Reading the interface between an antibody and a bacterial ABM domain

The starting design is an antibody Fv that sits mainly against acidic helices of its target, a bacterial ABM domain-containing protein.

Target: MSKKLSIIRFKPKPEHYDDFLQDVIENGKEREPGTHFVMKKDDEVIAIVIRDSEGFEQSAQDGVVNWLDERRPMLQEFDPVNRHTIPMTGDLIE

Starting design: VH: EVQLLESGGGLVQPGGSLRLSCAASGLTFSRYHMTWVRQAPGKGLEWVSGIRRSGSITYYADSVKGRFTISRDNSKNTLYLQMNSLRAEDTAVYYCAKHGYGSFAIDYWGQGTLVTVSS VL: DIQMTQSPSSLSASVGDRVTITCRSSQGISRLLAWYQQKPEKAPQSLIYAASRLQSGVPSRFSGSGSGTDFTLTISNLQPEDFATYYCQQYYSRPGTFGGGTKVEIK

Predicted complex (target, then binder):
């Protein structure tokens, strides 16, 4: 049983930074304790998530897409390819 | 089954105050953002105020800012709207509305409570 | 504030008809648009979110489309219980403004 670690970077517009930070914090509240963290760094908000499985159920995947789409107006784009998020996922080495 | 039951409406003179309550049941109340929407008699819908699920961030329409205060008590499954310095143009049915999980879209509405501001 | 313009303000139709209601925003709102149904002297009910996604329990004769500034609600095979006023709302930015409504009357 391997664990994956995901780091997702967001760059909120300055006027929406606090609102977006709270959204990320609240999005993580339903996860198991010790498996999600939120970091503030410069003008970014960074979500850090640890999970036991690589797959999402199709309905969970749809929920994640809707969550981000509703919040894109609060975010700056990093670049045309990444747009509003820069994700990174790898194996967690313990 | 989700239920949202508004109360506290009534007749009040201009300059008066009222506190609206919305009792929620059939849901995990603390998961959802909440909104008040009002409708003047014979008119359309108007967004009034919103509050995030934790209660720490609130939003107001310009027409009510400084006079109305939205709040929630997640331990009592209740949303509130304190309305001060009421004016005739605040006369409306006030609806409590629930957002979808993690969403800014409304998915469920209460039955409304009437506020009449008249001398 | 983002203004939402609905048309027509009212329409008359027969049971079985296909009706289309339009909603136009004063600026781009992506797909962040909802539709509500309100029957006389009743609270609104949520029909559609994200421009085209049906809320749970909503009959499939309701459909929504659009993105950007131009949106439509379509009711195919109009039923007697569809006699109501329909509102759009953008939730792209605050305040989440509503359209002026479209009253659907049965001939």
């Amino acid at each position: 049983m391997s664990k994956k670690l995901s780091i997702i970077r967001f760059k909120p517009k300055p006027e929406h930074y606090d609102d977006f930070l709270q959204d990320v914090i609240e999005n993580g509240k339903e996860r198991e304790p010790g498996t999600h963290f939120v970091m503030k760094k410069d003008d970014e908000v960074i979500a850090i998530v640890i999970r036991d499985s690589e797959g999402f159920e199709q309905s969970a995947q749809d929920g994640v897409v809707n969550w981000l789409d509703e919040r894109r107006p609060m975010l700056q784009e990093f670049d045309p390819v990444n747009r509003h998020t820069i994700p990174m996922t790898g194996d967690l080495i313990e | 089954e989700v239920q949202l039951l508004e109360s506290g409406g009534g007749l009040v003179q201009p300059g008066g105050s009222l506190r609206l309550s919305c009792a929620a049941s059939g849901l995990t109340f603390s998961r959802y953002h909440m909104t008040w929407v009002r409708q003047a008699p014979g008119k359309g819908l108007e967004w009034v105020s919103g509050i995030r699920r934790s209660g720490s961030i609130t939003y107001y329409a310009d027409s009510v800012k400084g006079r109305f205060t939205i709040s929630r008590d997640n331990s009592k499954n209740t949303l509130y709207l304190q309305m001060n310095s009421l004016r005739a143009e605040d006369t409306a049915v006030y609806y409590c509305a629930k957002h979808g999980y993690g969403s800014f879209a409304i998915d469920y509405w209460g039955q409304g409570t009437l506020v009449t501001v008249s001398s | 504030d983002i203004q939402m313009t609905q048309s027509p303000s009212s329409l008359s139709a027969s049971v079985g008809d296909r009706v289309t209601i339009t909603c136009r925003s004063s600026q781009g709102i992506s797909r962040l648009l909802a539709w509500y149904q309100q029957k006389p002297e009743k609270a609104p009910q949520s029909l559609i979110y994200a421009a085209s996604r049906l809320q749970s329990g909503v009959p499939s004769r309701f459909s929504g489309s659009g993105s950007g500034t131009d949106f439509t609600l379509t009711i195919s095979n109009l039923q007697p219980e569809d006699f109501a006023t329909y509102y759009c709302q953008q939730y792209y930015s605050r305040p989440g403004t509503f359209g002026g409504g479209t009253k659907v009357e049965i001939k």

Numbering runs sequentially along each chain, and residues without a chain label belong to the target. All structures and outcomes here are computed predictions, not measurements.

Heavy-chain Arg31, Arg52 and Arg53 form salt bridges along a stretch bearing Asp19, Asp23 and Glu30. The heavy-chain CDR-H3 loop reaches Glu30, Glu70 and Arg71, while the light chain lies against Asn66, Glu70 and Pro73. Each trial alters the baseline, the best design so far.

1. Heavy-chain Ser103, in CDR-H3, hydrogen-bonds to Glu70. Is S103R a gain, a loss or neutral for binding? Prediction: a large loss. No reliable pose emerges. Arginine complements glutamate in charge, but may be awkwardly long here.

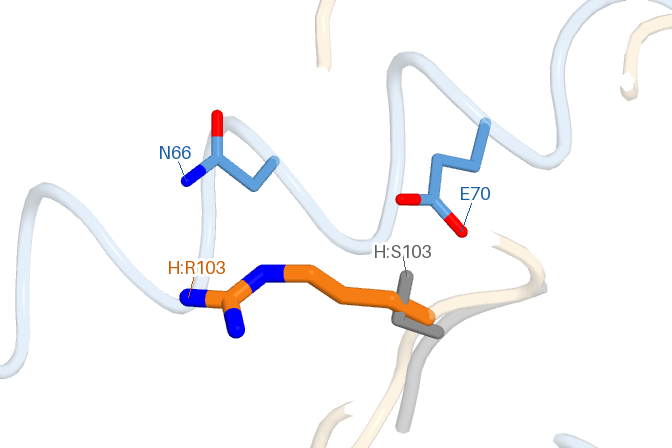
Heavy-chain S103R overlaid on the earlier pose near Asn66 and Glu70, with the old side chain gray, the new one orange and target residues blue. Each close-up shows one of several predicted models, with close polar atoms joined by dashes; some don't hold up in repeat predictions, and the text doesn't count them.

2. Heavy-chain Ser56, in CDR-H2, grazes Gln22. Say we introduce S56P: gain, loss or no real change? Prediction: a loss. The model cannot place the variant confidently. Proline restricts the backbone and might distort this loop.

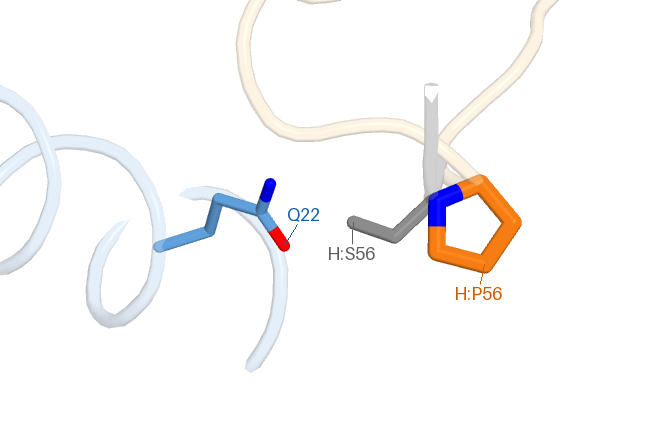
Heavy-chain S56P overlaid on the earlier pose near Gln22.

3. Heavy-chain Ala105, in CDR-H3, only brushes Glu70. Does A105N make a weaker binder? Prediction: yes, weaker. The pose is uncertain, so contacts offer no explanation, though a polar side chain may not suit this position.

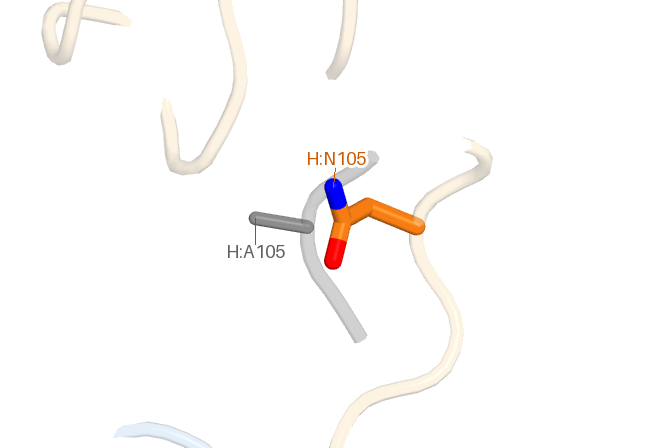
Heavy-chain A105N in close-up.

4. Heavy-chain Gly102, in CDR-H3, hydrogen-bonds to Arg71 through its backbone. Is G102N a help, a hindrance or neither? Prediction: a big help. The asparagine keeps that bond and adds one to the backbone of Glu26, probably tying the two target stretches together through one residue. Heavy-chain Arg52 also gains a salt bridge with Glu26, and heavy-chain Arg53 packs against Lys29. G102N enters the baseline.

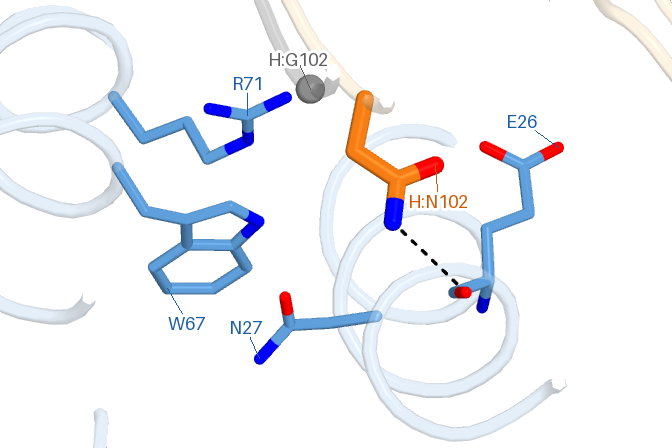
Heavy-chain G102N with Glu26, Asn27, Trp67 and Arg71.

5. Heavy-chain Ser54, in CDR-H2, now lightly touches Gln22 and Glu26. Is the S54G variant a poorer binder than the baseline? Prediction: yes, poorer. Glycine only skims Glu26. Heavy-chain Asn102 trades its Glu26 backbone bond for one to Asn27, and heavy-chain Arg53 leaves Lys29. These indirect changes may account for the decline.

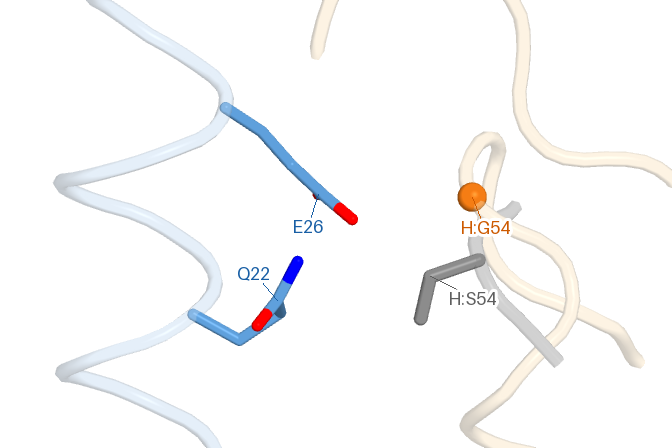
Heavy-chain S54G with Gln22 and Glu26.

6. Heavy-chain Ala105 still sits at the fringe of Glu70. Would A105V hurt binding? Prediction: no, it should help. Valine itself hardly meets Glu70, but neighbouring heavy-chain Phe104 now packs against that residue. A compact, branched hydrophobic group may brace the loop in a way asparagine cannot. A105V is carried forward.

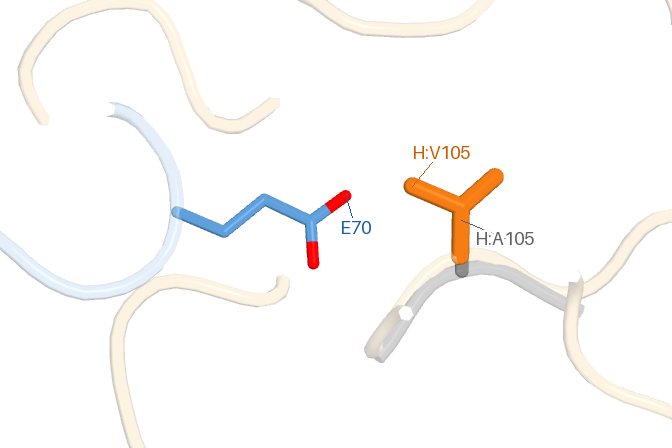
Heavy-chain A105V with Glu70.

7. Heavy-chain Tyr59, in CDR-H2, grazes Asp19, and heavy-chain Ser103 bonds to Glu70. Would you label Y59Q/S103R a gain, a loss or neutral? Prediction: a loss. The glutamine finds no lasting contact, while the arginine packs against Asn66 and Glu70 and forms a salt bridge with the latter. Heavy-chain Arg52, however, loses its Asp19 backbone bond and Glu26 bridge. The new charge pair apparently cannot compensate, though the two replacements cannot be judged separately here.

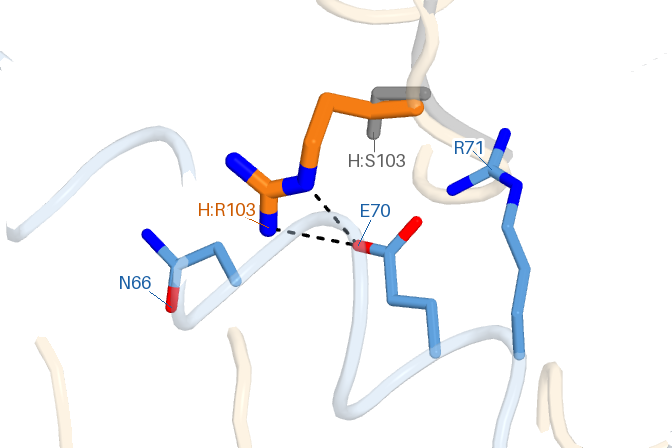
Heavy-chain S103R with Asn66, Glu70 and Arg71.

8. Heavy-chain Val105 makes only glancing contact with Glu70. Suppose we build V105K: gain, loss or no real change? Prediction: a large loss. Lysine forms no salt bridge with Glu70, and heavy-chain Asn102 loses its Glu26 backbone bond. This position seems to shape the loop, a job better suited to a small nonpolar residue.

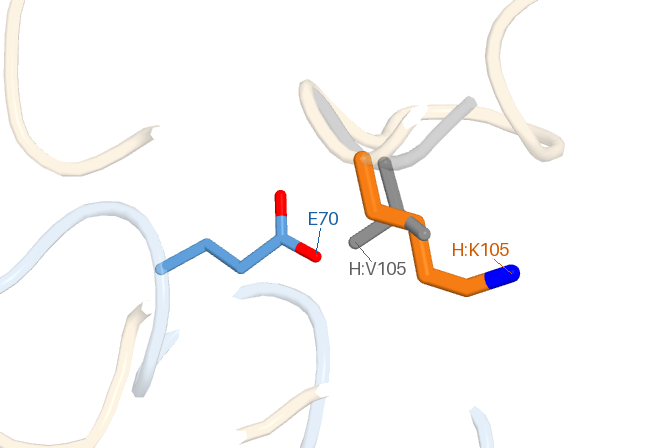
Heavy-chain V105K with Glu70.

9. Light-chain Leu32, in CDR-L1, packs against Glu70 and Pro73. Does L32H weaken binding? Prediction: yes, greatly. Histidine stays on Glu70 and bonds to the backbone of Asp69, but gives up Pro73, while heavy-chain Arg52 loses its Asp19 backbone bond and Glu26 bridge. Nonpolar packing against the proline ring is probably worth more than the added hydrogen bond.

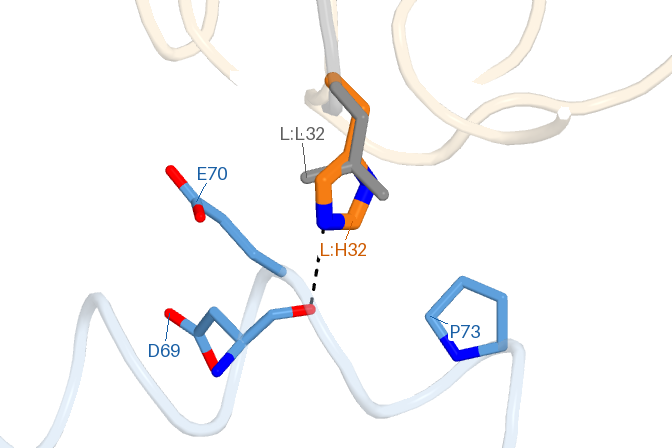
Light-chain L32H with Asp69, Glu70 and Pro73.

10. Heavy-chain Arg52, in CDR-H2, forms salt bridges with Asp23 and Glu26, bonds to the backbone of Asp19 and packs against Gln22. What is your verdict on R52H: help, hindrance or neither? Prediction: a major hindrance. Histidine manages just a hydrogen bond to Asp23, and the binder shifts position. Shorter and mostly uncharged, it presumably cannot span this acidic cluster.

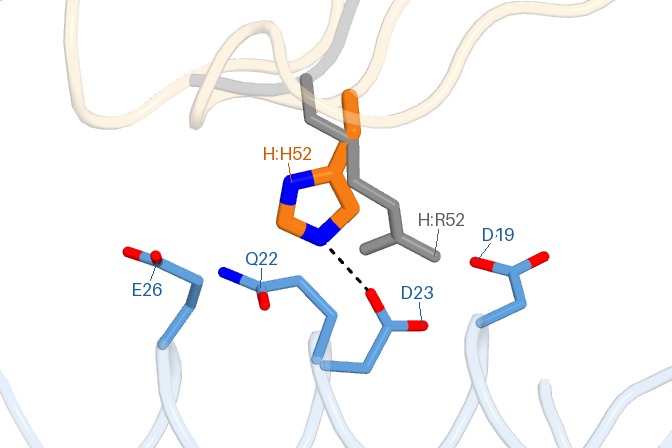
Heavy-chain R52H with Asp19, Gln22, Asp23 and Glu26.

11. Heavy-chain Arg31, in CDR-H1, packs and pairs its charge with Glu30, while heavy-chain Ser103 bonds to Glu70. Does R31A/S103N bind more poorly than the baseline? Prediction: yes, far more poorly. There is no dependable pose to inspect. Alanine cannot make the salt bridge and asparagine may crowd the serine's site, so either could be responsible.

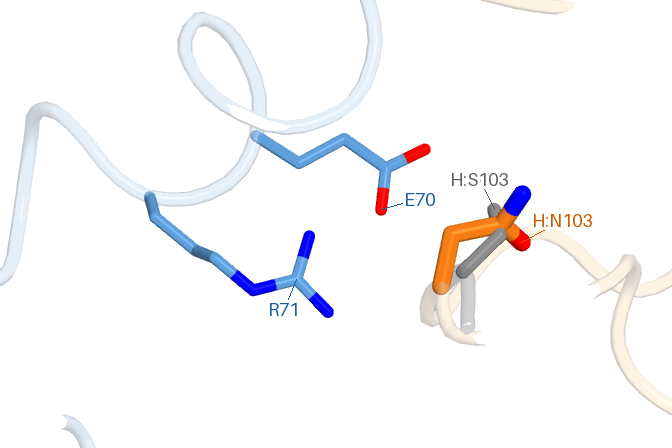
Heavy-chain S103N overlaid on the earlier pose near Glu70 and Arg71.

12. Heavy-chain Ser54 brushes Glu26, and light-chain Leu32 rests on Glu70 and Pro73. Would S54T/L32P hurt the binder's grip? Prediction: yes, badly. Threonine still only brushes Glu26, and the proline packs against Asp69 and Glu70, leaving Pro73. Heavy-chain Asn102 switches from Glu26 to Asn27, and light-chain Arg53 releases Asn66. The lost Pro73 contact echoes L32H, but the threonine may contribute too.

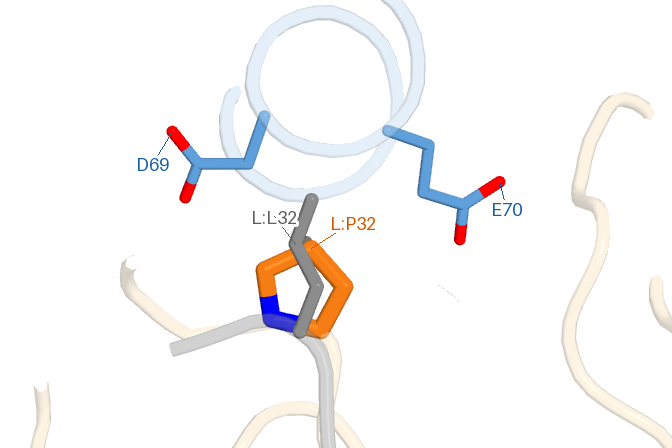
Light-chain L32P with Asp69 and Glu70, the old binder overlaid on the new pose.

13. Heavy-chain Tyr101, in CDR-H3, both packs against and hydrogen-bonds to Glu30. Is Y101I a gain, a loss or neutral? Prediction: about neutral. Isoleucine keeps the packing without the bond, suggesting that the hydroxyl matters little. A few contacts elsewhere come and go, and the baseline keeps its tyrosine.

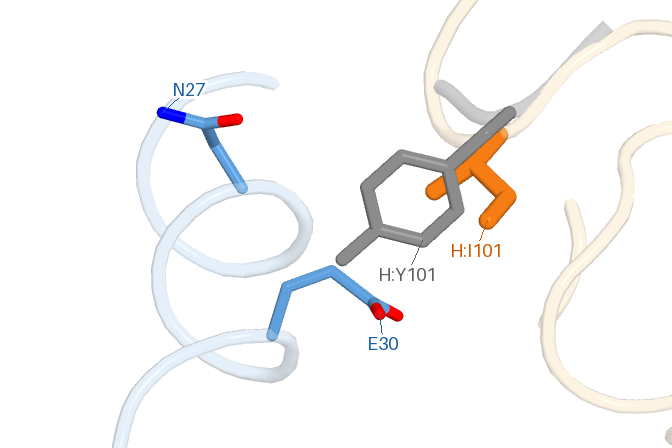
Heavy-chain Y101I with Asn27 and Glu30.

14. Heavy-chain Phe104, in CDR-H3, packs against Glu70, Arg71 and Met74, and its backbone bonds to Glu70. Say we make F104K: gain, loss or no real change? Prediction: a large loss. Lysine reaches Asp19 and Asp23 for salt bridges, but brings its positive charge close to Arg71. The pose moves, and heavy-chain Arg31 loses Glu30. The new bridges seem a poor exchange for a well-fitted ring.

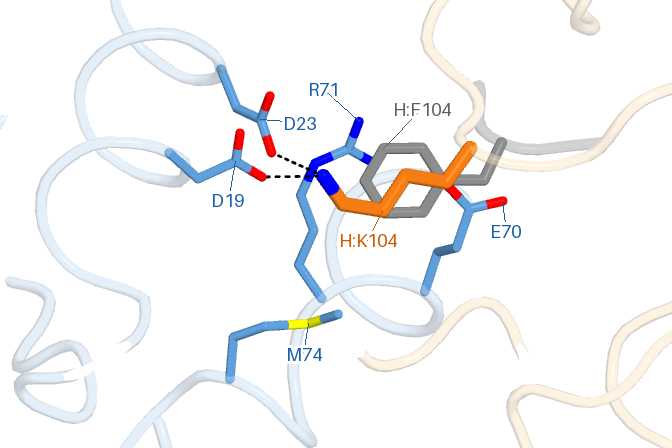
Heavy-chain F104K with Asp19, Asp23, Glu70, Arg71 and Met74.

15. Heavy-chain Tyr101 holds Glu30, and heavy-chain Phe104 lies against Glu70, Arg71 and Met74. Does Y101I/F104W make a weaker binder? Prediction: yes, much weaker. Isoleucine has no stable contact and tryptophan scarcely reaches Glu70, although new contacts appear elsewhere, at His16, Gln22 and Pro73. Since Y101I alone is about neutral, the tryptophan is the likely cause, perhaps through its bulk.

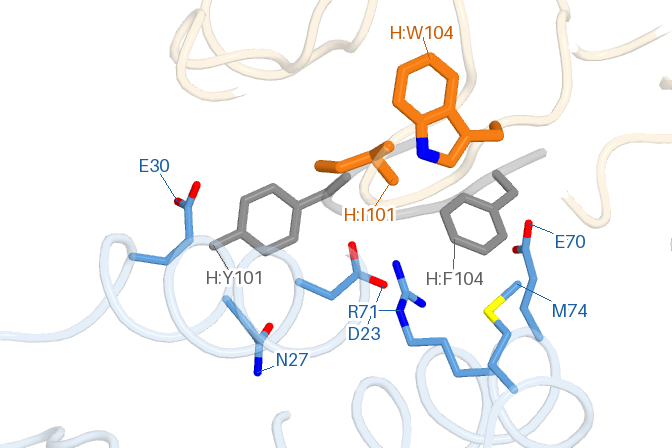
Heavy-chain Y101I/F104W with Glu30, Glu70, Arg71 and Met74.

16. In CDR-H1, heavy-chain Arg31 forms a salt bridge with Glu30 and heavy-chain His33 skims Glu26. Is R31K/H33N a help, a hindrance or neither? Prediction: a serious hindrance. The variant finds no convincing pose. Lysine preserves the charge but not arginine's broad hydrogen-bonding tip, though the asparagine could equally be at fault.

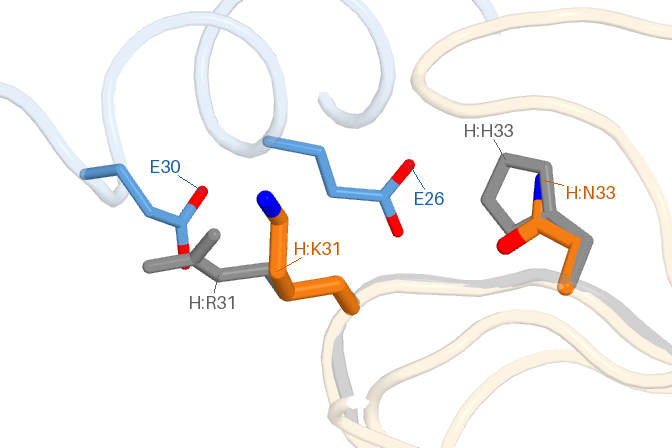
Heavy-chain R31K/H33N overlaid on the earlier pose near Glu26 and Glu30.

17. Heavy-chain His33 and heavy-chain Ser54 each touch Glu26 only lightly. Is the H33P/S54G variant a poorer binder than the baseline? Prediction: no, a better one. Neither new residue holds a steady target contact, so contacts do not explain the gain. S54G alone is unfavorable in an earlier baseline; proline may help shape the loops, but it is never tested alone. Both replacements join the baseline.

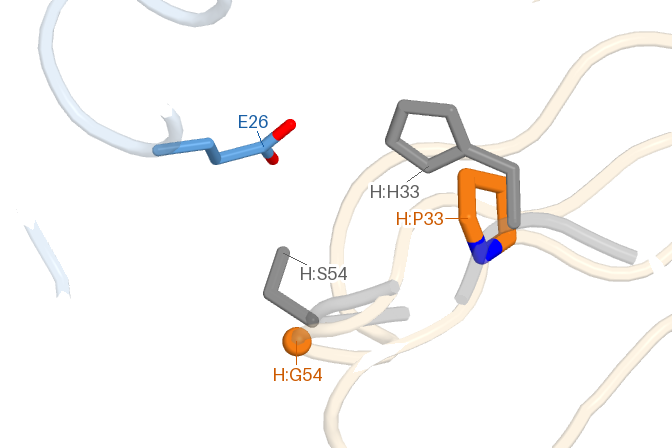
Heavy-chain H33P/S54G with Glu26.

18. Heavy-chain Arg52 forms salt bridges with Asp19, Asp23 and Glu26, and light-chain Leu32 packs against Glu70 and Pro73. Would R52Y/L32E hurt binding? Prediction: yes, severely. No trustworthy pose results. Tyrosine removes a positive charge from the acidic cluster and glutamate puts a negative one near Glu70, so both plausibly contribute.

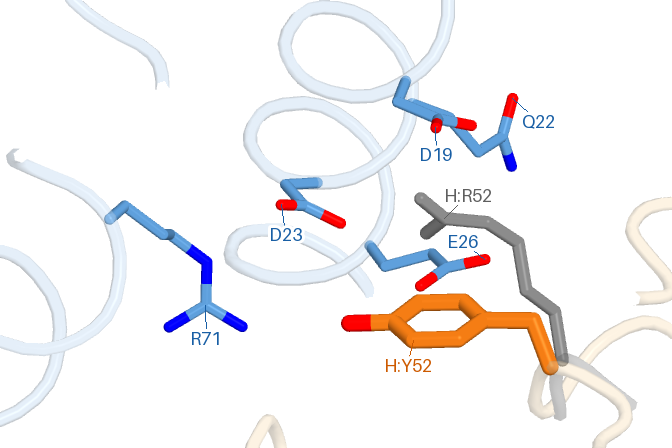
Heavy-chain R52Y overlaid on the earlier pose near Asp19, Gln22, Asp23 and Glu26.

The best design overall comes from trial 17 and carries heavy-chain H33P/S54G/G102N/A105V. It has a confidently modelled interface and is predicted to bind far better than the starting design.

Final design: VH: EVQLLESGGGLVQPGGSLRLSCAASGLTFSRYPMTWVRQAPGKGLEWVSGIRRGGSITYYADSVKGRFTISRDNSKNTLYLQMNSLRAEDTAVYYCAKHGYNSFVIDYWGQGTLVTVSS VL: DIQMTQSPSSLSASVGDRVTITCRSSQGISRLLAWYQQKPEKAPQSLIYAASRLQSGVPSRFSGSGSGTDFTLTISNLQPEDFATYYCQQYYSRPGTFGGGTKVEIK

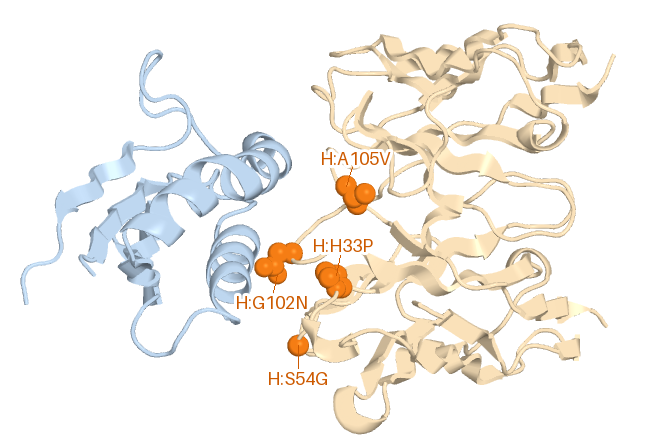
The final complex, with the target pale blue, the binder pale orange and side chains that differ from the start as orange spheres.

Against this target, the predictions favor long, positive side chains facing the acidic stretch: heavy-chain Arg52 across Asp19, Asp23 and Glu26, and heavy-chain Arg31 and Arg53 at Glu30. They favor heavy-chain Asn102 linking the Glu26 backbone to Arg71, with small, polar heavy-chain Ser103 at Glu70. Around Glu70, Arg71 and Pro73 they favor fitted nonpolar packing from heavy-chain Phe104 and light-chain Leu32, apparently supported by heavy-chain Val105. Heavy-chain position 101 accepts tyrosine or isoleucine, while heavy-chain Pro33 and Gly54 are supported only as a pair.

The predictions argue against proline at heavy-chain position 56, polar or charged residues at heavy-chain position 105, and replacing heavy-chain Phe104 or light-chain Leu32. Above all, they discourage adding positive charge just because the target is acidic, since a new salt bridge can come at the expense of the contacts already in place.